Engineer: The target is Protein canopy homolog 1 from Xenopus laevis. Its site is a stretch of loops and short helical segments, mixing aromatic and polar residues.

Target sequence: KRDPILYCGACRALVDELLYEIRKVNPKKTVDVGSFRISPDGKQEQNKVPFAKSELYLTDVLEEICEKMNDYGLYVDPTTQEKSYKRFAPRDNEGIGSVDFKNFQFNPEESNSLKYACERVVEEHEDEVLSVITKENDNLADKLCTEETGLCKEYLHNEL

Starting minibinder: MLSAREVAEMVQRLRRLIPHWPPSQRPEVERILDDLERDLRRVESPEEANRGFQEVMEKFTEILERGQ

Backbone model:
């Protein structure tokens, strides 16, 4: 039986890392997709999509994205004691001041579990990941992790 | 609770963060991590290893608070 905190955390971290990789790509870079068509004026039509959201790029990124789970840790809210997985390590352009050494519990078993959960999410939900990332512009973590996959808890009306 | 080997693994993960520290602080950070790694070779219990790890986290927090 799956730990809902772990799998929700893996799904949200996956989206966070995918968006970071997408942001690193020149937004004007495109690739041609689909069949060539000739317009009525004789010129060849081009079907272009942003490279950063292409299936080619995203499937390549997905092959190794779960290694990034080593940058995440188990955060314990100092007031509520609630546990969640959050990014511990700074991004490439961030300094150490962004790191919260006091409120993370560091556990290699937790990092390995998060990586395993991430790999399960990618394996089982790759089509949903690609669809959400390519079709949506906002709230991608909620759309994938709550709405499409149900890995994160949503506030459902309980049947009484 | 982490084993001594798991604490040593966490030390290596913290070493990867060294480039994110200001250059003036890196020798102190590196020394703190070197000291724990050396001490881990003599540790007789997981409790001892975890105490050393917690001391490193406290020292890092203090260094960051100094820079504010």
């Amino acid at each position: 039986k799956r730990d809902p905190i772990l799998y929700c955390g893996a799904c949200r971290a996956l989206v966070d890392e995918l968006l970071y990789e997408i942001r690193k790509v020149n937004p004007k870079k495109t690739v041609d997709v689909g069949s060539f068509r000739i317009s009525p004026d004789g010129k060849q039509e081009q079907n272009k999509v942003p490279f950063a959201k292409s299936e080619l790029y995203l499937t390549d990124v997905l092959e190794e994205i779960c290694e990034k789970m080593n940058d995440y840790g188990l955060y314990v809210d100092p007031t509520t004691q609630e546990k969640s997985y959050k990014r511990f390590a700074p991004r490439d352009n961030e300094g150490i001041g962004s790191v919260d050494f006091k409120n993370f519990q560091f556990n290699p078993e937790e990092s390995n579990s998060l990586k395993y959960a991430c790999e399960r999410v990618v394996e089982e939900h790759e089509d949903e990941v690609l669809s959400v990332i390519t079709k949506e512009n906002d709230n991608l973590a909620d759309k994938l992790c709550t709405e499409e996959t149900g890995l994160c808890k949503e506030y459902l009306h309980n049947e009484l | 609770m982490l084993s001594a080997r798991e604490v040593a693994e966490m030390v290596q993960r913290l070493r990867r963060l060294i480039p994110h520290w200001p250059p003036s602080q890196r020798p102190e950070v590196e020394r703190i991590l070197d000291d724990l790694e050396r001490d881990l070779r003599r540790v007789e219990s997981p409790e001892e290893a975890n105490r050393g790890f917690q001391e490193v986290m406290e020292k890092f927090t203090e260094i960051l608070e100094r820079g504010q």

Analyst: All the structures and binding outcomes we discuss come from computation, and none is measured. The binder has 68 residues, so any residue numbered 70 or above is the target's.

Engineer: What does M10F+L64F do? M10, on helix 1, touches the target's F106 and P108; L64, on helix 3, touches I96 and F101.

Analyst: It is computed to be strongly unfavorable. No reliable bound arrangement emerges, so contacts cannot explain why.

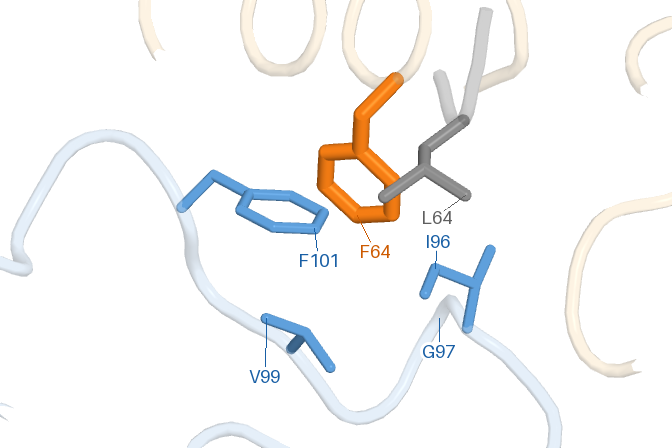
L64F is shown with the old side chain gray, the new one orange, and target I96, V99 and F101 blue. In every panel, a dashed line is a polar contact in that particular model; the text follows the consensus of the predictions, so the two can differ.

Engineer: And M10F+H20G? H20, on helix 1, lies against the target's P90 to I96 loop, hydrogen bonding to the E94 and I96 backbones.

Analyst: This too is computed to be strongly unfavorable, with the binder's placement uncertain. Glycine may sacrifice loop contacts and loosen the helix.

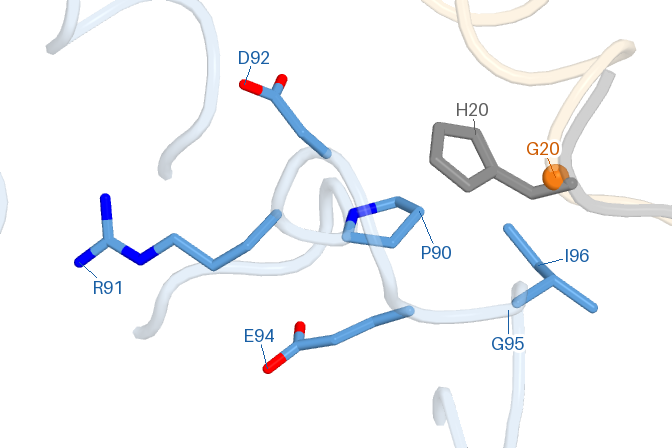
H20G appears beside target P90, E94 and I96.

Engineer: What about W21I+F60I? W21, in a binder loop, touches I96 and F101; F60, on helix 3, touches F101.

Analyst: The computed effect is strongly unfavorable, again without a dependable complex. Removing two aromatic side chains may leave too little nonpolar surface.

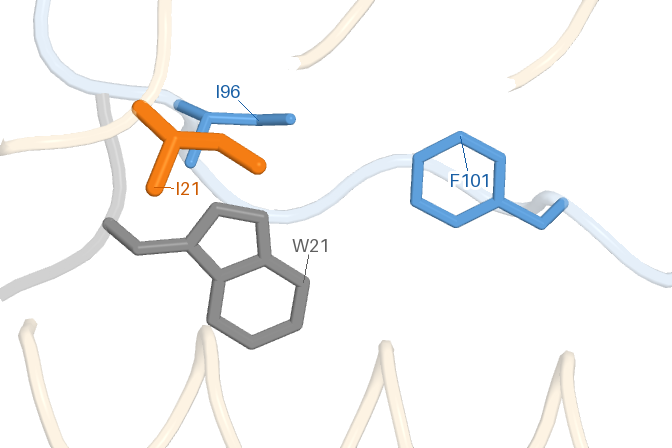
W21I is shown with target I96 and F101.

Engineer: How does W21F+T61Y fare? T61, on helix 3, rests against K102.

Analyst: It is computed to be unfavorable. Y61 still meets K102, but F21 touches only I96, perhaps because its ring is smaller.

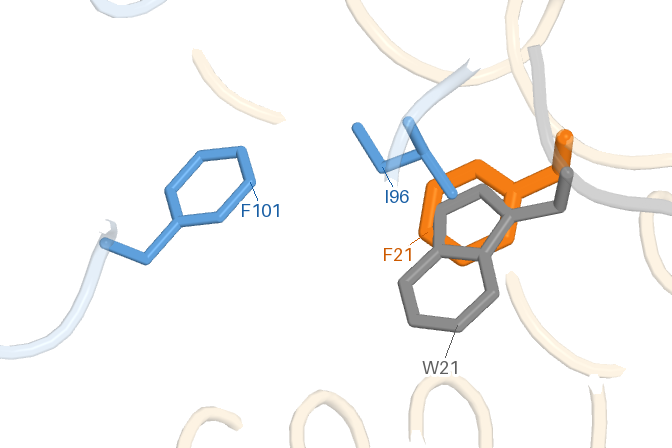
Target I96 and F101 accompany W21F.

Engineer: Consider L2V+R13Q+H20R+W21F. L2, in the opening loop, touches N107 and P108; R13, on helix 1, hydrogen bonds to S111.

Analyst: That variant is computed to be unfavorable. The binder shifts, V2 adds F106, and R20 bonds to the target loop's backbone. Q13 trades S111 for N70 and F88, and F21 misses F101; those losses may outweigh the gains.

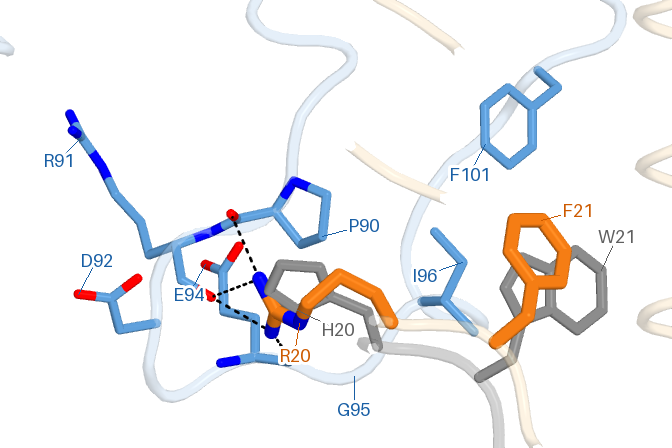
H20R+W21F appears with target P90, R91, E94, I96 and F101.

Engineer: What of M10F+T61Q, at the positions touching F106, P108 and K102?

Analyst: The pair is computed to be favorable and becomes the working design. F10 touches F106, while Q61 keeps K102 and hydrogen bonds to the F101 backbone. Glutamine's longer reach plausibly helps.

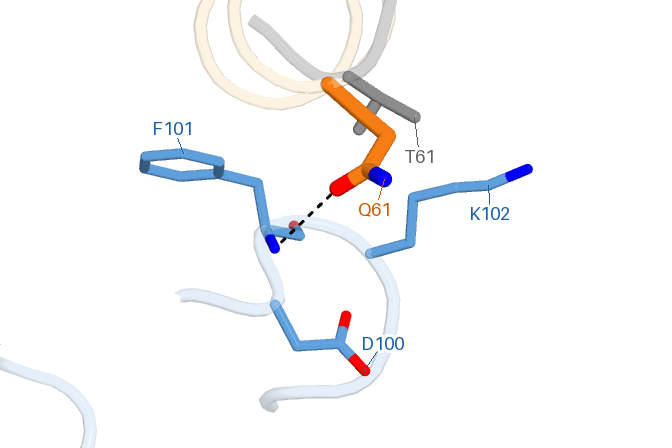
T61Q is drawn with target D100, F101 and K102.

Engineer: From there, what about F10M+L64I, where the old residues touch F106, I96 and F101?

Analyst: It is computed to be neutral and is not kept. M10 regains P108 and I64 retains both partners. This hints that Q61 mattered more than F10, though I64 clouds the comparison.

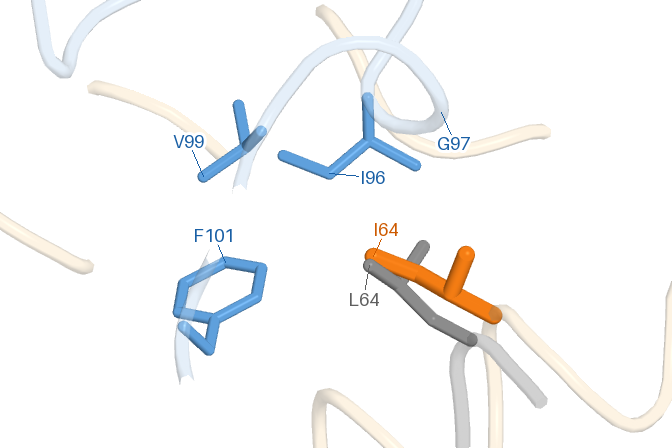
L64I appears beside target I96, V99 and F101.

Engineer: And R5N+F60A? R5, on helix 1, has no lasting target contact, while F60 meets F101.

Analyst: The computed effect is again neutral, so the working design stands. N5 makes no lasting contact and A60 still touches F101, suggesting that a ring is dispensable at 60.

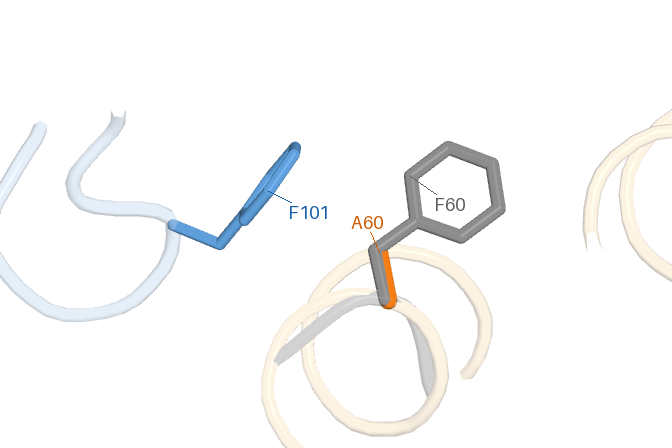
F60A is shown with target F101.

Engineer: How about M1P+W21F? The terminal M1 has no regular partner; W21 spans I96 and F101.

Analyst: It is computed to be strongly unfavorable. P1 gains no partner, F21 loses F101, and the binder's L14 leaves F88. The smaller ring is the likelier cause.

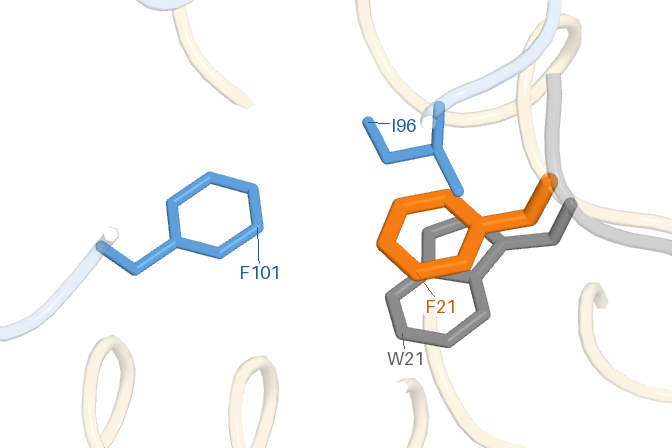
W21F appears with target I96 and F101.

Engineer: What about W21F+F60L, changing two neighbors of F101?

Analyst: Together they are computed to be strongly unfavorable. L60 keeps F101, but F21 does not. A new salt bridge from the binder's R16 to D71 apparently cannot compensate.

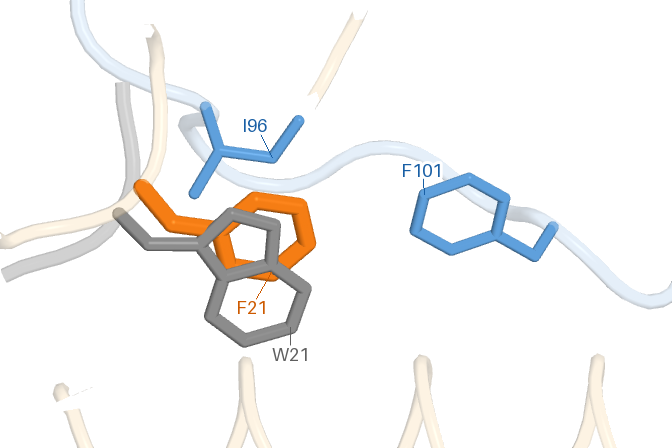
W21F is drawn beside target I96 and F101.

Engineer: Take E6D+F60L+Q61D+L64I. E6, on helix 1, touches P108; the other three all contact F101.

Analyst: This set is computed to be unfavorable. D6 keeps P108, I64 adds V99, and D61 forms a salt bridge with K102 but sits near the negative D100. That repulsion, or R13 losing a bond to the N70 backbone, might contribute, but the cause is unclear.

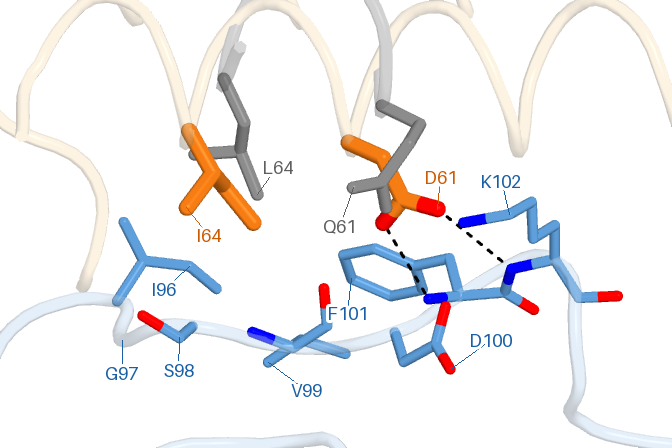
Q61D+L64I appears with target I96, V99, D100, F101 and K102.

Engineer: And F60L+Q61E, where both old residues meet F101 and Q61 also touches K102?

Analyst: The result is computed to be unfavorable. L60 keeps F101 and E61 touches K102, but the bond to the F101 backbone disappears, probably because glutamate lacks glutamine's hydrogen bond donor.

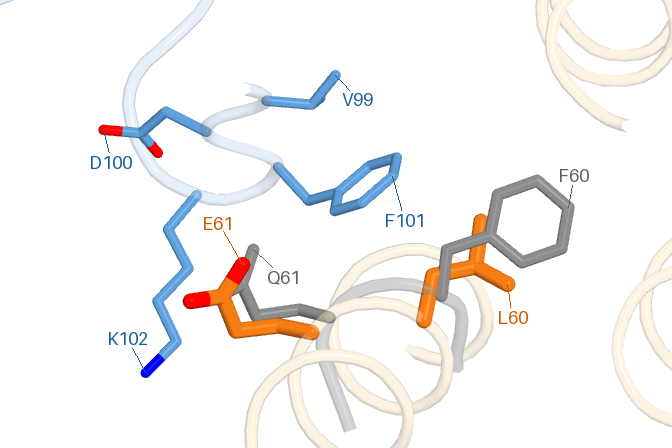
F60L+Q61E is shown beside target D100, F101 and K102.

Engineer: What does M1I+R13I do? M1 lacks a steady partner, and R13 bonds to the N70 backbone.

Analyst: It is computed to be strongly unfavorable, with no trustworthy placement. Isoleucine's side chain cannot hydrogen bond, which makes position 13 the likelier cause.

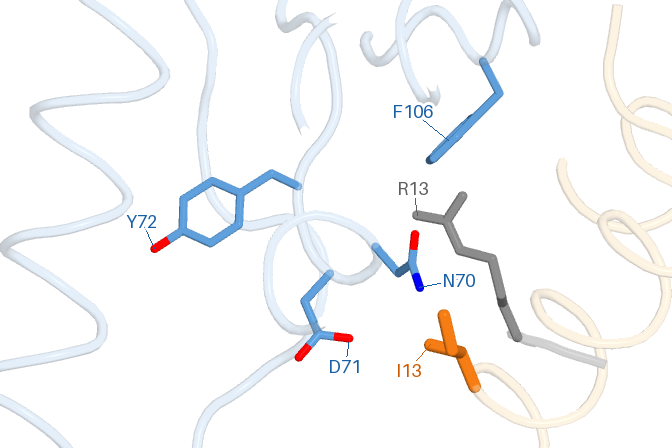
R13I appears with target N70, D71, Y72 and F106.

Engineer: Consider F10M+W21F+M57L+L64I. M57, on helix 3, touches F88, F101 and F106; the others cover I96, F101 and F106.

Analyst: The combination is computed to be strongly unfavorable. M10 adds S111 and I64 holds its partners, but L57 keeps only F106 and F21 only I96. Thinner packing around F101 may be responsible.

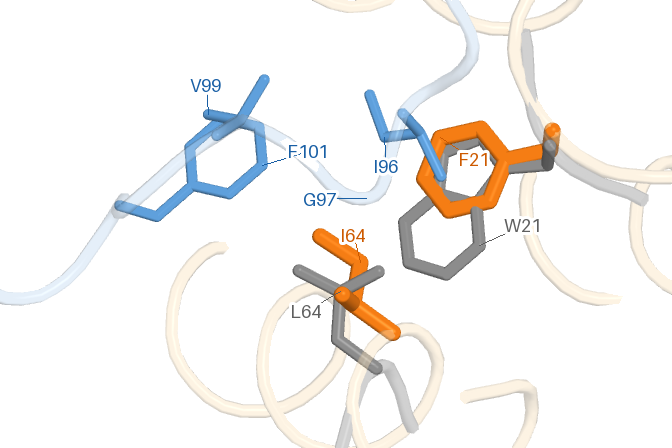
W21F+L64I is drawn with target I96, V99 and F101.

Engineer: How about L14F+F60L+Q61D+L64I? L14, on helix 1, touches F88, and the rest contact F101.

Analyst: This is computed to be favorable, and all four enter the working design. F14 meets F101 and F106, L60 keeps F101, and I64 adds V99. D61 bonds to the F101 and K102 backbones and pairs with K102's charge, while W21 gives up F101. The same helix 3 changes fared worse alongside E6D, so aromatic packing by F14, keeping E6, or both probably make the difference.

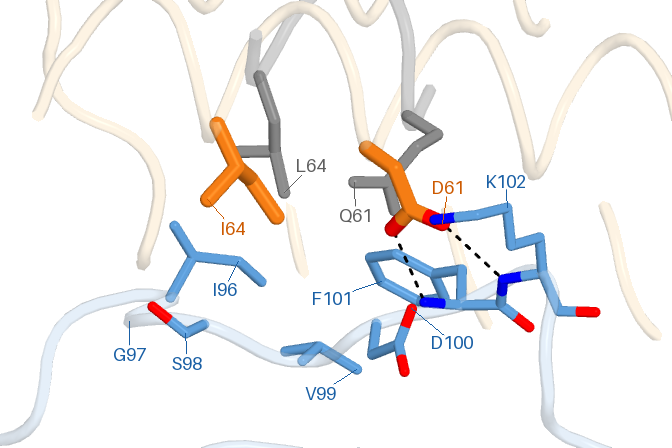
Q61D+L64I is shown with target I96, V99, D100, F101 and K102.

Engineer: What about R13S+W21Y? R13 now bonds to N70 and S111, and W21 touches I96.

Analyst: The computed effect is strongly unfavorable. Y21 keeps I96, but S13 only grazes N70 and F88. Serine seems too short to replace arginine's bonds.

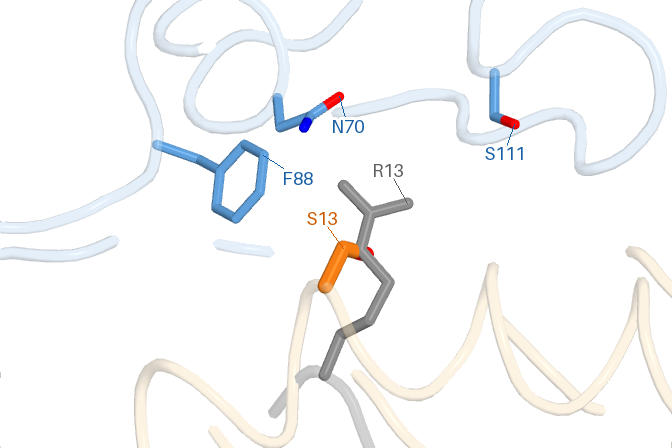
R13S appears with target N70, F88 and S111.

Engineer: And H20W+W21Y? H20 still bonds to the E94 and I96 backbones, with W21 against I96.

Analyst: That pair is computed to be strongly unfavorable. Y21 retains I96, while W20 lies along the loop without either bond. Bulk apparently substitutes poorly for histidine's fit, though tyrosine may share the blame.

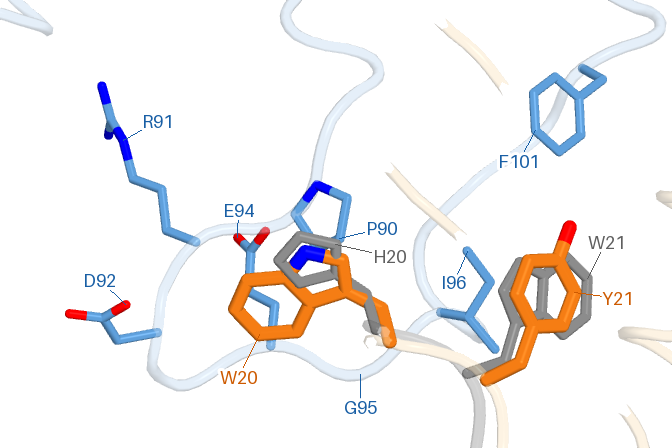
H20W+W21Y is drawn beside target P90, R91, D92, E94 and I96.

Engineer: What of W21E+D61I? W21 touches I96; D61 engages D100, F101 and K102.

Analyst: It is computed to be strongly unfavorable. The binder shifts, E21 has no lasting partner, and I61 touches G97 and F101 without polar bonds. Each change plausibly mismatches its surroundings, putting charge beside I96 and removing it beside K102.

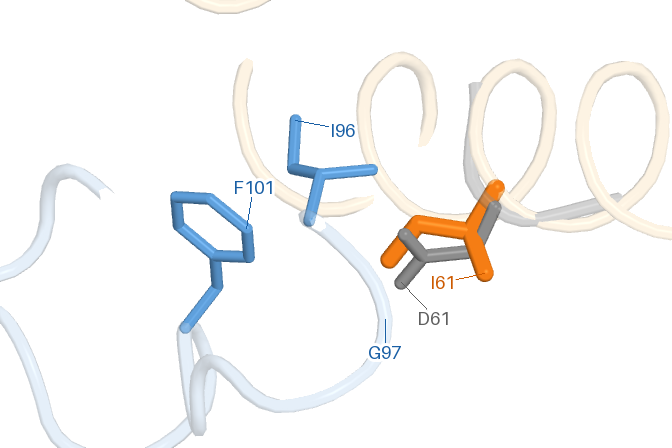
D61I appears with target I96, G97 and F101, the old binder overlaid on the new pose.

Engineer: How does L2M+M57L fare? L2 now touches P108, and M57 touches F101, K102 and F106.

Analyst: It is computed to be favorable, and both changes are kept. L57 preserves all three partners, while M2 reaches F106, N107 and P108. Methionine's length may explain the gain, although neither change appears alone.

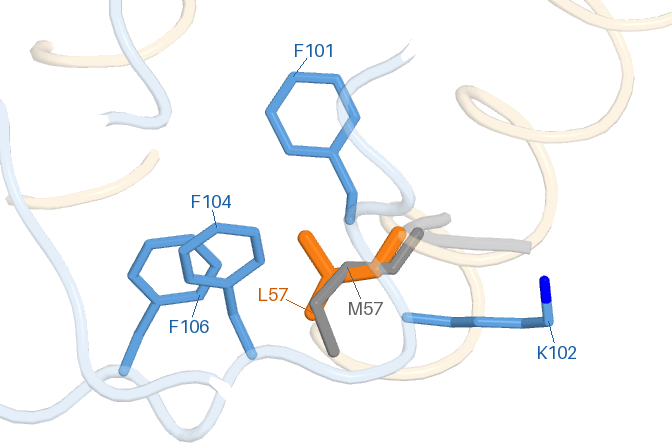
M57L is shown with target F101, K102, F104 and F106.

Engineer: Which design comes out best overall?

Analyst: This working design, carrying L2M+M10F+L14F+M57L+F60L+T61D+L64I. It is computed to be far more favorable than the start, with a confidently predicted interface.

Final sequence: MMSAREVAEFVQRFRRLIPHWPPSQRPEVERILDDLERDLRRVESPEEANRGFQEVLEKLDEIIERGQ

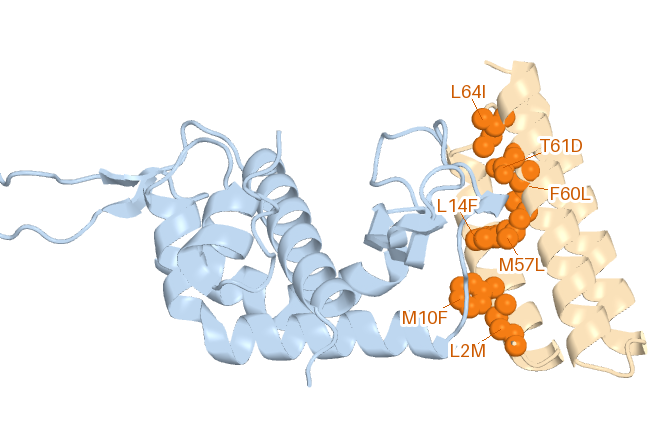
The final complex shows the target pale blue, the binder pale orange, and side chains differing from the start as orange spheres.

Engineer: So what does this target want from a binder?

Analyst: The predictions favor nonpolar cover over the target's F88, I96, F101, F106 and P108. The binder supplies it with aromatic F10, F14, W21 and F53, surrounded by M2, L17, L57, L60 and I64. Position 60 appears tolerant of a smaller side chain.

They also favor specific polar partners: R13 reaching S111, H20 bonding to the E94 and I96 backbones, and glutamine or, in the right company, aspartate at 61 engaging the backbone around F101.

They argue against replacing R13, H20 or W21, even with another aromatic at 21, and against glutamate, tyrosine or isoleucine at 61. Every such variant is computed to be unfavorable, though each carries other changes too. A new salt bridge does not ensure a predicted gain, so polar additions are best judged together with the packing around F101 and F106.